# Tuning a minibinder against peroxynitrite isomerase Rv2717c

Target, *Arabidopsis thaliana* peroxynitrite isomerase Rv2717c: MNQLQQLQNPGESPPVHPFVAPLSYLLGTWRGQGEGEYPTIPSFRYGEEIRFSHSGKPVIAYTQKTWKLESGAPMHAESGYFRPRPDGSIEVVIAQSTGLVEVQKGTYNVDEQSIKLKSDLVGNASKVKEISREFELVDGKLSYVVRMSTTTNPLQPHLKAILDKL

Starting 67-residue minibinder: GRSVSEEAWELVEELMRRAEEEGDPSSPEARELESGAWWLLEMLILRDDDELREAMAAVRRALRRRQ

Co-folded model of the target and the binder:
Amino acid sequence: MNQLQQLQNPGESPPVHPFVAPLSYLLGTWRGQGEGEYPTIPSFRYGEEIRFSHSGKPVIAYTQKTWKLESGAPMHAESGYFRPRPDGSIEVVIAQSTGLVEVQKGTYNVDEQSIKLKSDLVGNASKVKEISREFELVDGKLSYVVRMSTTTNPLQPHLKAILDKL
Amino acid sequence: GRSVSEEAWELVEELMRRAEEEGDPSSPEARELESGAWWLLEMLILRDDDELREAMAAVRRALRRRQ
Repeated sequence: MNQLQQLQNPGESPPVHPFVAPLSYLLGTWRGQGEGEYPTIPSFRYGEEIRFSHSGKPVIAYTQKTWKLESGAPMHAESGYFRPRPDGSIEVVIAQSTGLVEVQKGTYNVDEQSIKLKSDLVGNASKVKEISREFELVDGKLSYVVRMSTTTNPLQPHLKAILDKL
Repeated sequence: GRSVSEEAWELVEELMRRAEEEGDPSSPEARELESGAWWLLEMLILRDDDELREAMAAVRRALRRRQ
């Protein structure tokens, strides 16, 4: 019999692909709070939910949404795919609700439980030049920092958050 | 004078102030104002001055309609 997988029940998770396995600690839903900043604006805070999921293929589906803490009003959303390789390299593609698109490349480290990314492409953005993203699991919480540069500002922190696994 | 970015930030603040004036943060009116403020803030951070001016004009038209 060829490489066809046996059909699975609708409620069962498929086996995690070997390329995804080193990052399986990400799989699930994470919720917490973040803080944003950038030159010319005051800092702001937000609620955030991130979900990492898979279908058994060598990719992780990524979705994210944020909201105003007091009202629950929607703020930002994005989605994409994390595409790890066995050599520790990783590509991530993201589409933001703002219309901005990113191709991110970098590395993951199993012992540190971290992912470090720098943009290879930032598209559909008239001002933004570079975006970097770092994720790390610290004491069971997912932490990230997004850095951004623009035509007028050097690369510097923009967003950061700490999330608990649901 | 004041830069386009500074004008946009002031408009963001106005939208947030009006949302607070609605009293009930869960009301459709308050949420619409907050969503508009966030949309404009994202445009301020991500888009050049020409696009930002267009976004501000759209917000100002929407505020006039609420009068």

The site spans strands and loops of the target. The binder's second helix lies against target M75, H76, T98 and M148. Its end and the following loop meet the target's N124–V128 loop, while the first helix reaches target I41 and P42.

All structures and binding effects here are predictions rather than measurements, and they may be mistaken. Each variant makes substitutions in the current lead, the best binder so far.

## 1. E42Q

Q: What happens when E42 in helix 2 becomes a neutral amide?

A: E42Q is predicted to weaken binding and is dropped. E42 hydrogen-bonds to target H76 and rests against target T98. The charge may matter, but the variant has no reliable pose to confirm this.

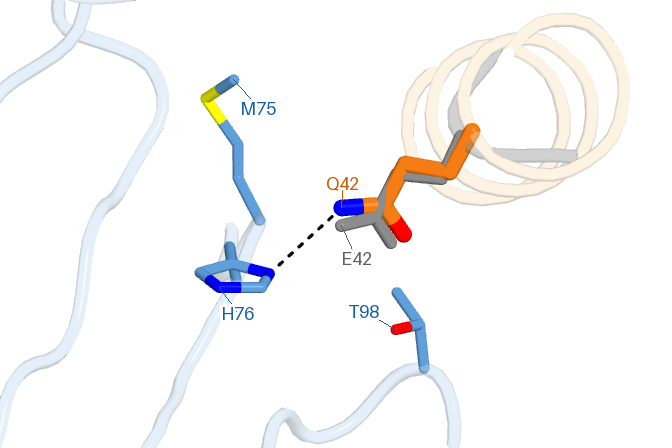
E42Q beside target M75, H76 and T98, with the old side chain gray, the new one orange and target residues blue. Dashes in these pictures mark polar contacts in a single prediction; the discussion ignores those that don't recur across predictions.

## 2. W38M/D48N

Q: How do methionine in helix 2 and asparagine in the following loop fare together?

A: W38M/D48N is inferior by the score, so the starting design stays. W38 touches target F44 and M75 and hydrogen-bonds to the latter's backbone, while D48 contacts target S126. The variant cannot be placed with confidence, and neither substitution can be singled out.

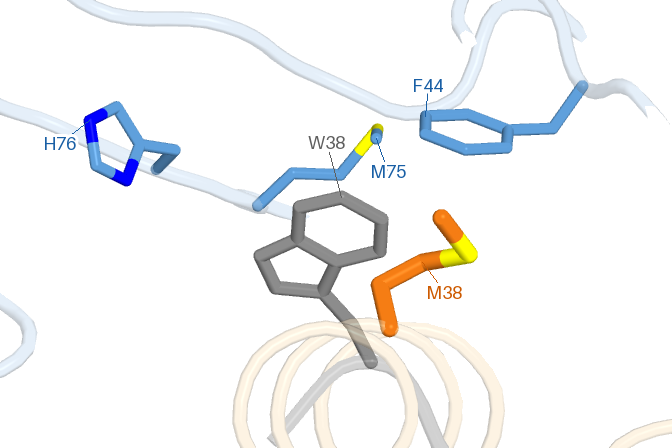
W38M with target F44, M75 and H76.

## 3. W38A/L46I

Q: What if helix 2 takes alanine at 38 and isoleucine at 46?

A: W38A/L46I is predicted to boost binding greatly and becomes the current lead. Of the tryptophan's partners, A38 retains only target M75. I46 trades target M148 for L100 and A125, still touches target T98 and V128, and forms backbone hydrogen bonds with target S126 as well as K127.

Binder R31 and S35 also gain hydrogen bonds to the backbones of target G72 and P74, respectively. Less bulk at 38 and different branching at 46 may seat the helix better, though their contributions cannot be separated.

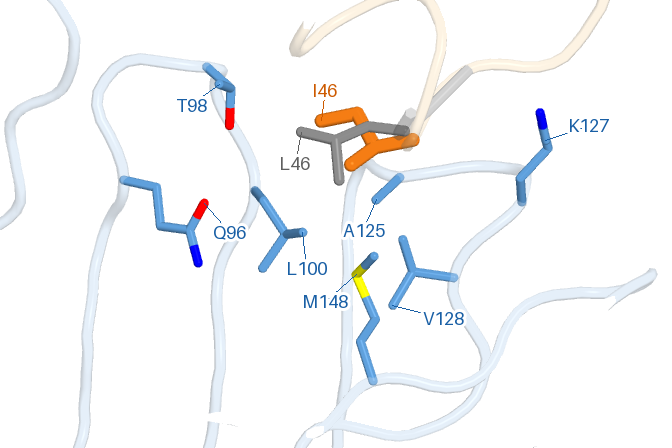
L46I among target T98, L100, A125, K127, V128 and M148.

## 4. W9H

Q: What does a smaller, more polar ring do in helix 1?

A: W9H is expected to enhance affinity and is carried forward. W9 leans on target P42, whereas H9 lies against target I41 and hydrogen-bonds to the backbone of target T40. Histidine plausibly suits this loop by combining a flat surface with a polar nitrogen.

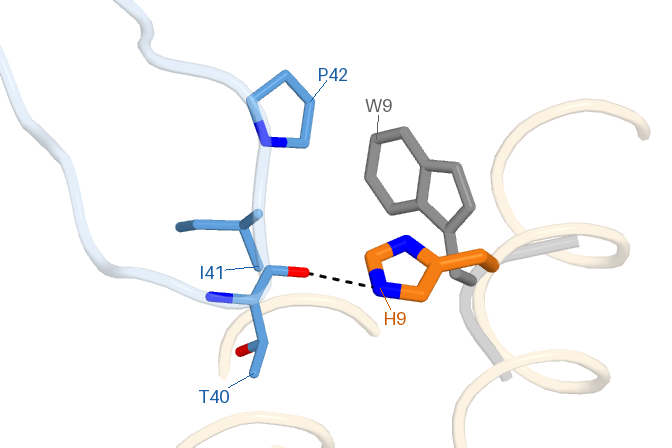
W9H beside target T40, I41 and P42.

## 5. A38Y

Q: What follows from returning an aromatic ring to position 38?

A: A38Y leaves predicted binding about the same and is not kept. Tyrosine preserves alanine's contact with target M75 and adds packing and a hydrogen bond with target K68. A ring evidently fits, but extra contacts need not bring a net gain.

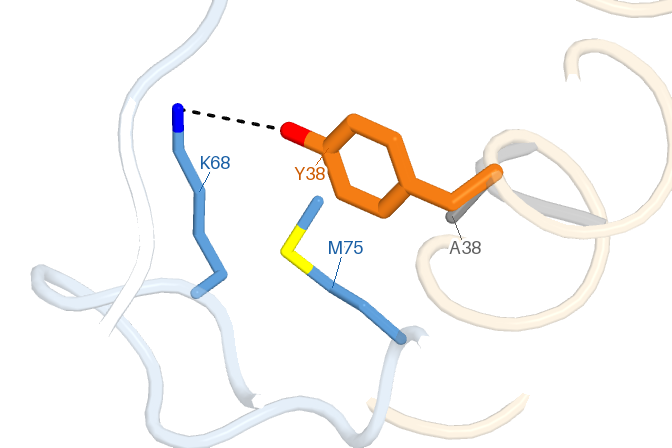
A38Y with target K68 and M75.

## 6. E42L/R47S

Q: What if two charged interface residues become leucine and serine?

A: E42L/R47S is predicted to diminish binding sharply and is discarded. Leucine cannot reproduce E42's hydrogen bond to target H76, and serine may be too short to replace loop residue R47, which bonds to the backbones of target T98 and N124. No dependable pose emerges, so both explanations are inferences.

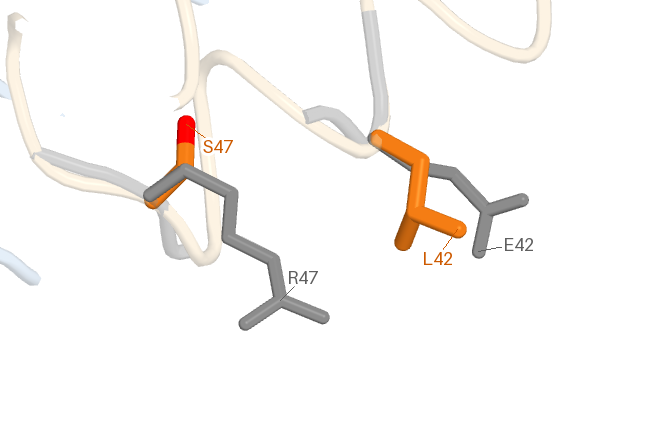
R47S and E42L, with the old binder laid onto the new pose.

## 7. H9R/R47Y

Q: How does arginine in helix 1 combine with tyrosine in the loop?

A: H9R/R47Y is roughly level by the score, and the current lead stands. R9 keeps the bond to target T40 but loses contact with target I41. Y47 bonds to the backbone of target T98 and lies against target N124 and A125, perhaps offsetting lost hydrogen bonds with packing.

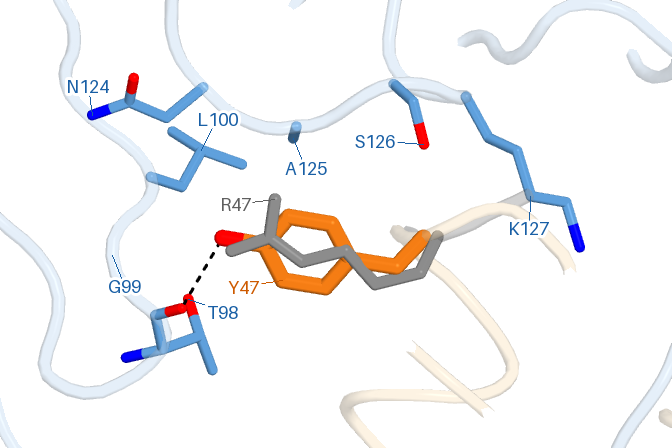
R47Y near target T98, N124 and A125.

## 8. R31M

Q: What does an uncharged side chain do at position 31 in helix 2?

A: R31M has little effect on expected affinity and is set aside. Methionine keeps the contact with target A73 but gives up the hydrogen bond to target G72, suggesting that this bond is dispensable.

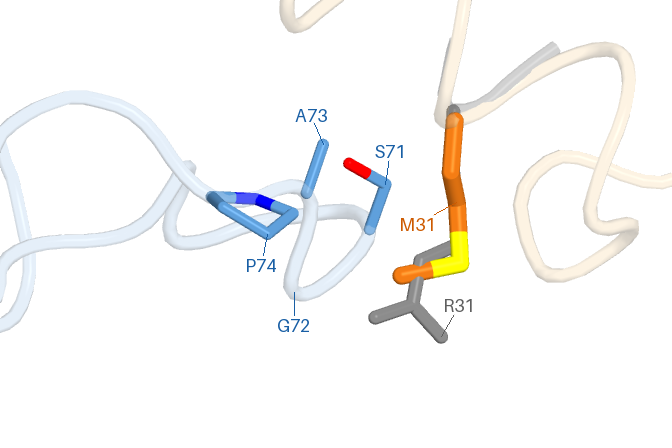
R31M beside target S71, G72, A73 and P74.

## 9. E34L/R47Y

Q: What if tyrosine at 47 comes with leucine at 34 in helix 2?

A: E34L/R47Y is probably inferior by the score and is not adopted. L34 exchanges a hydrogen bond to target S71 for contact with target K68, while Y47 again meets target T98, N124 and A125. Binder L41 loses target I41, and binder I45 loses target Y38, so looser hydrophobic packing might contribute.

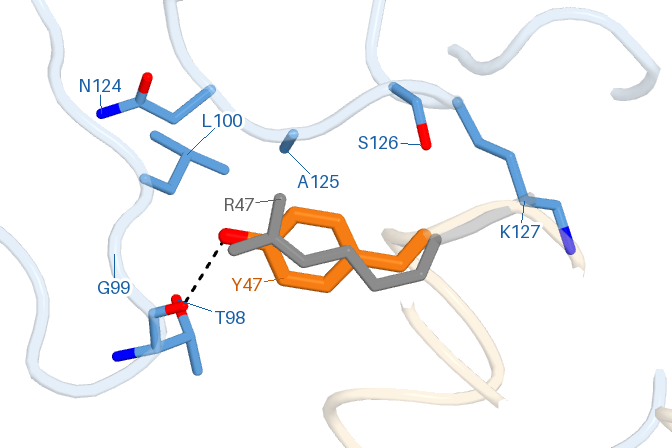
R47Y with target T98 and the N124–K127 stretch.

## 10. R47Y

Q: How does this tyrosine behave alone?

A: With R47Y, predicted binding is essentially unchanged, so R47 stays. Both residues hydrogen-bond to the backbones of target T98 and N124, and tyrosine also rests on target N124 and A125. Reach and hydrogen bonding may matter more here than positive charge.

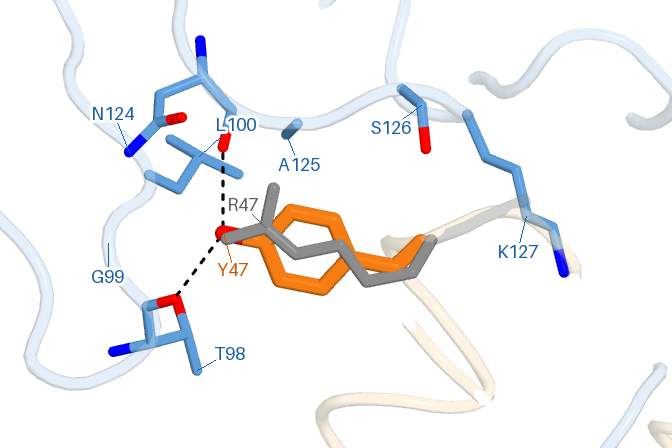
R47Y alongside target T98, N124, A125 and S126.

## 11. I46Q/R47Q

Q: What do two glutamines do where helix 2 meets the loop?

A: I46Q/R47Q is expected to reduce affinity and is rejected. Q46 keeps the backbone bonds and adds hydrogen bonds to target Q96 and T98, while Q47 bonds to target N124 and S126 but lets go of T98. Binder H9 and E51 lose their bonds to target T40 and S126. A polar amide beside hydrophobic target L100 and V128 may be costly, although the pair does not isolate that effect.

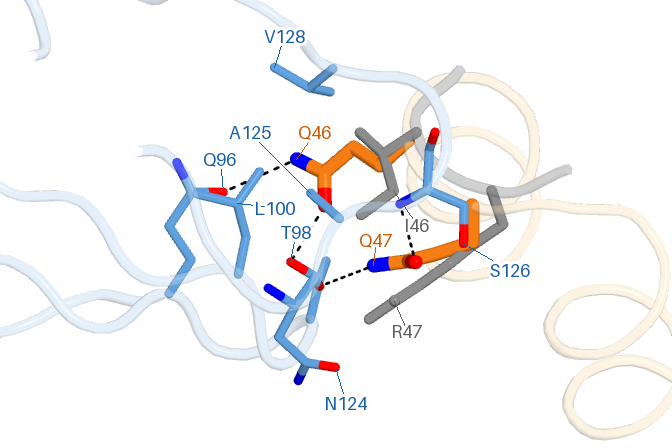
I46Q and R47Q among target Q96, T98, L100, N124, S126 and V128.

## 12. E13R

Q: Does reversing a charge in helix 1 matter?

A: E13R about ties with the current lead by the score and is not retained. Neither side chain touches the target consistently, which probably explains the result.

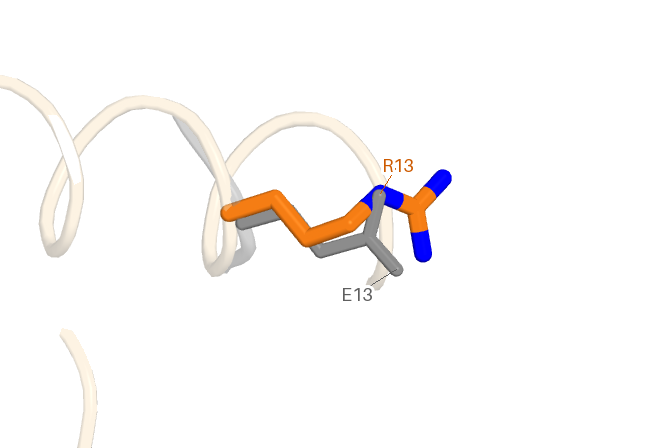
E13R, with no target residue near enough to draw.

## 13. E51H

Q: What happens with histidine at position 51 in helix 3?

A: E51H is predicted to weaken binding, so E51 remains. Glutamate hydrogen-bonds to target S126, which histidine only grazes. However, R47Y loses the same bond without penalty, so the contacts do not fully explain the decline.

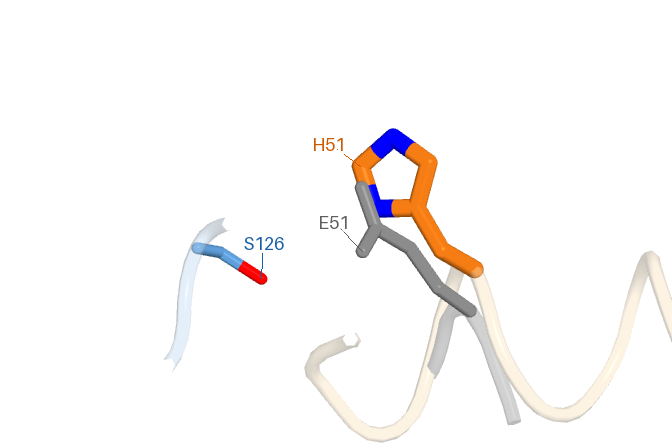
E51H beside target S126.

## 14. I46Q/L63V

Q: How does glutamine at 46 fare with valine in helix 3?

A: I46Q/L63V is far inferior by the score and is dropped. Its placement on the target is uncertain. Losing I46's nonpolar contact with target V128 may hurt, while L63 has no stable target contact and might instead support the binder's fold. Either substitution could contribute.

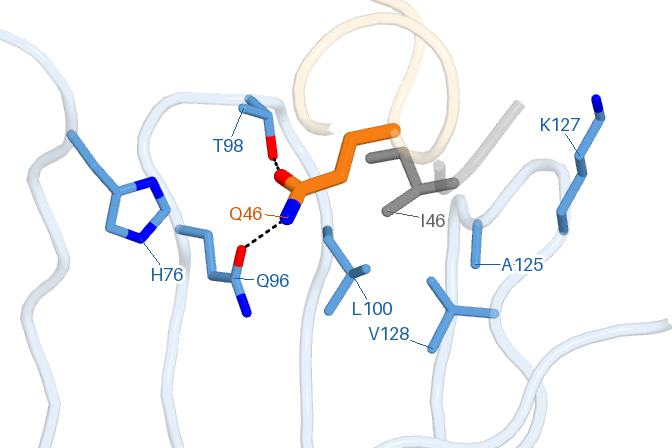
I46Q near target Q96, T98, L100 and V128.

## 15. E34L/L44I

Q: What if leucine at 34 is paired with isoleucine further along helix 2?

A: E34L/L44I is expected to leave affinity much as it is, and the current lead holds. L34 loses the bond to target S71 and only brushes that loop. I44 preserves the bond to target K127, plausibly because it uses the binder's backbone.

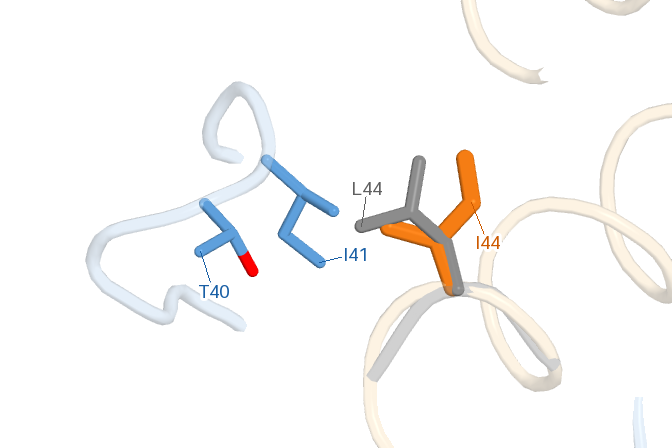
L44I with target T40 and I41.

## 16. R31K

Q: What does lysine do in place of arginine at 31?

A: R31K is predicted to strengthen binding slightly and is kept. K31 touches target A73 without arginine's bond to target G72, and binder I46 regains the contact with target L100 that lapsed with W9H. R31M shows the same changes without a gain, so contacts alone do not explain this small edge.

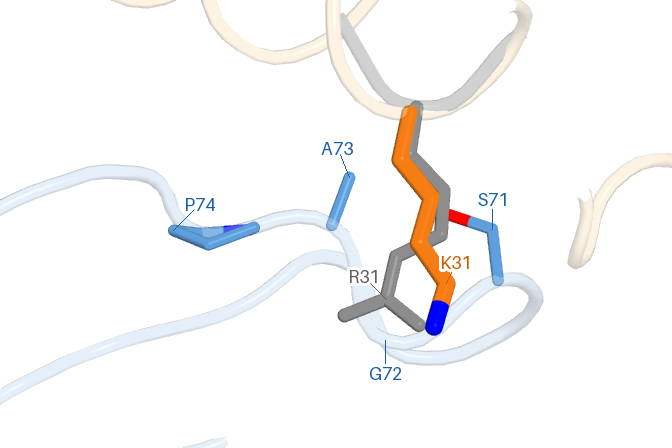
R31K beside target S71, G72, A73 and P74.

## What this target wants from a binder

The best design overall carries W9H/R31K/W38A/L46I: GRSVSEEAHELVEELMRRAEEEGDPSSPEAKELESGAAWLLEMLIIRDDDELREAMAAVRRALRRRQ

It is far superior to the start by the score, and its interface is predicted with moderate confidence.

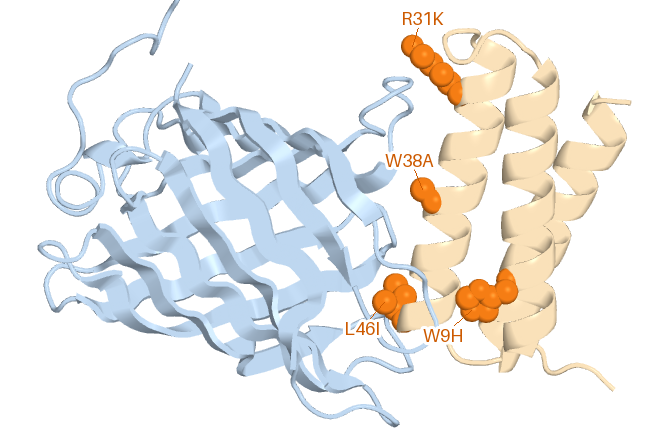
The final complex, with the target pale blue, the binder pale orange and side chains that differ from the start as orange spheres.

The predictions favor a hydrophobic end to helix 2. Binder I46 sits against target T98, L100, A125 and V128, while binder I45 meets target Y38, I41 and M148. Backbone hydrogen bonds from binder positions 44, 46 and 48 hold target S126 and K127.

Around this patch, they favor glutamate at 42 for target H76, glutamate at 51 near target S126, histidine at 9 for target T40, and a long hydrogen-bonding residue, arginine or tyrosine, at 47. Alongside I46, alanine suffices at 38 and tyrosine is tolerated. Lysine has a slight advantage at 31.

The predictions argue against E42Q and E51H individually. Glutamine at 46 and the pairs E42L/R47S and W38M/D48N also look worth avoiding, though that evidence comes only from combined substitutions.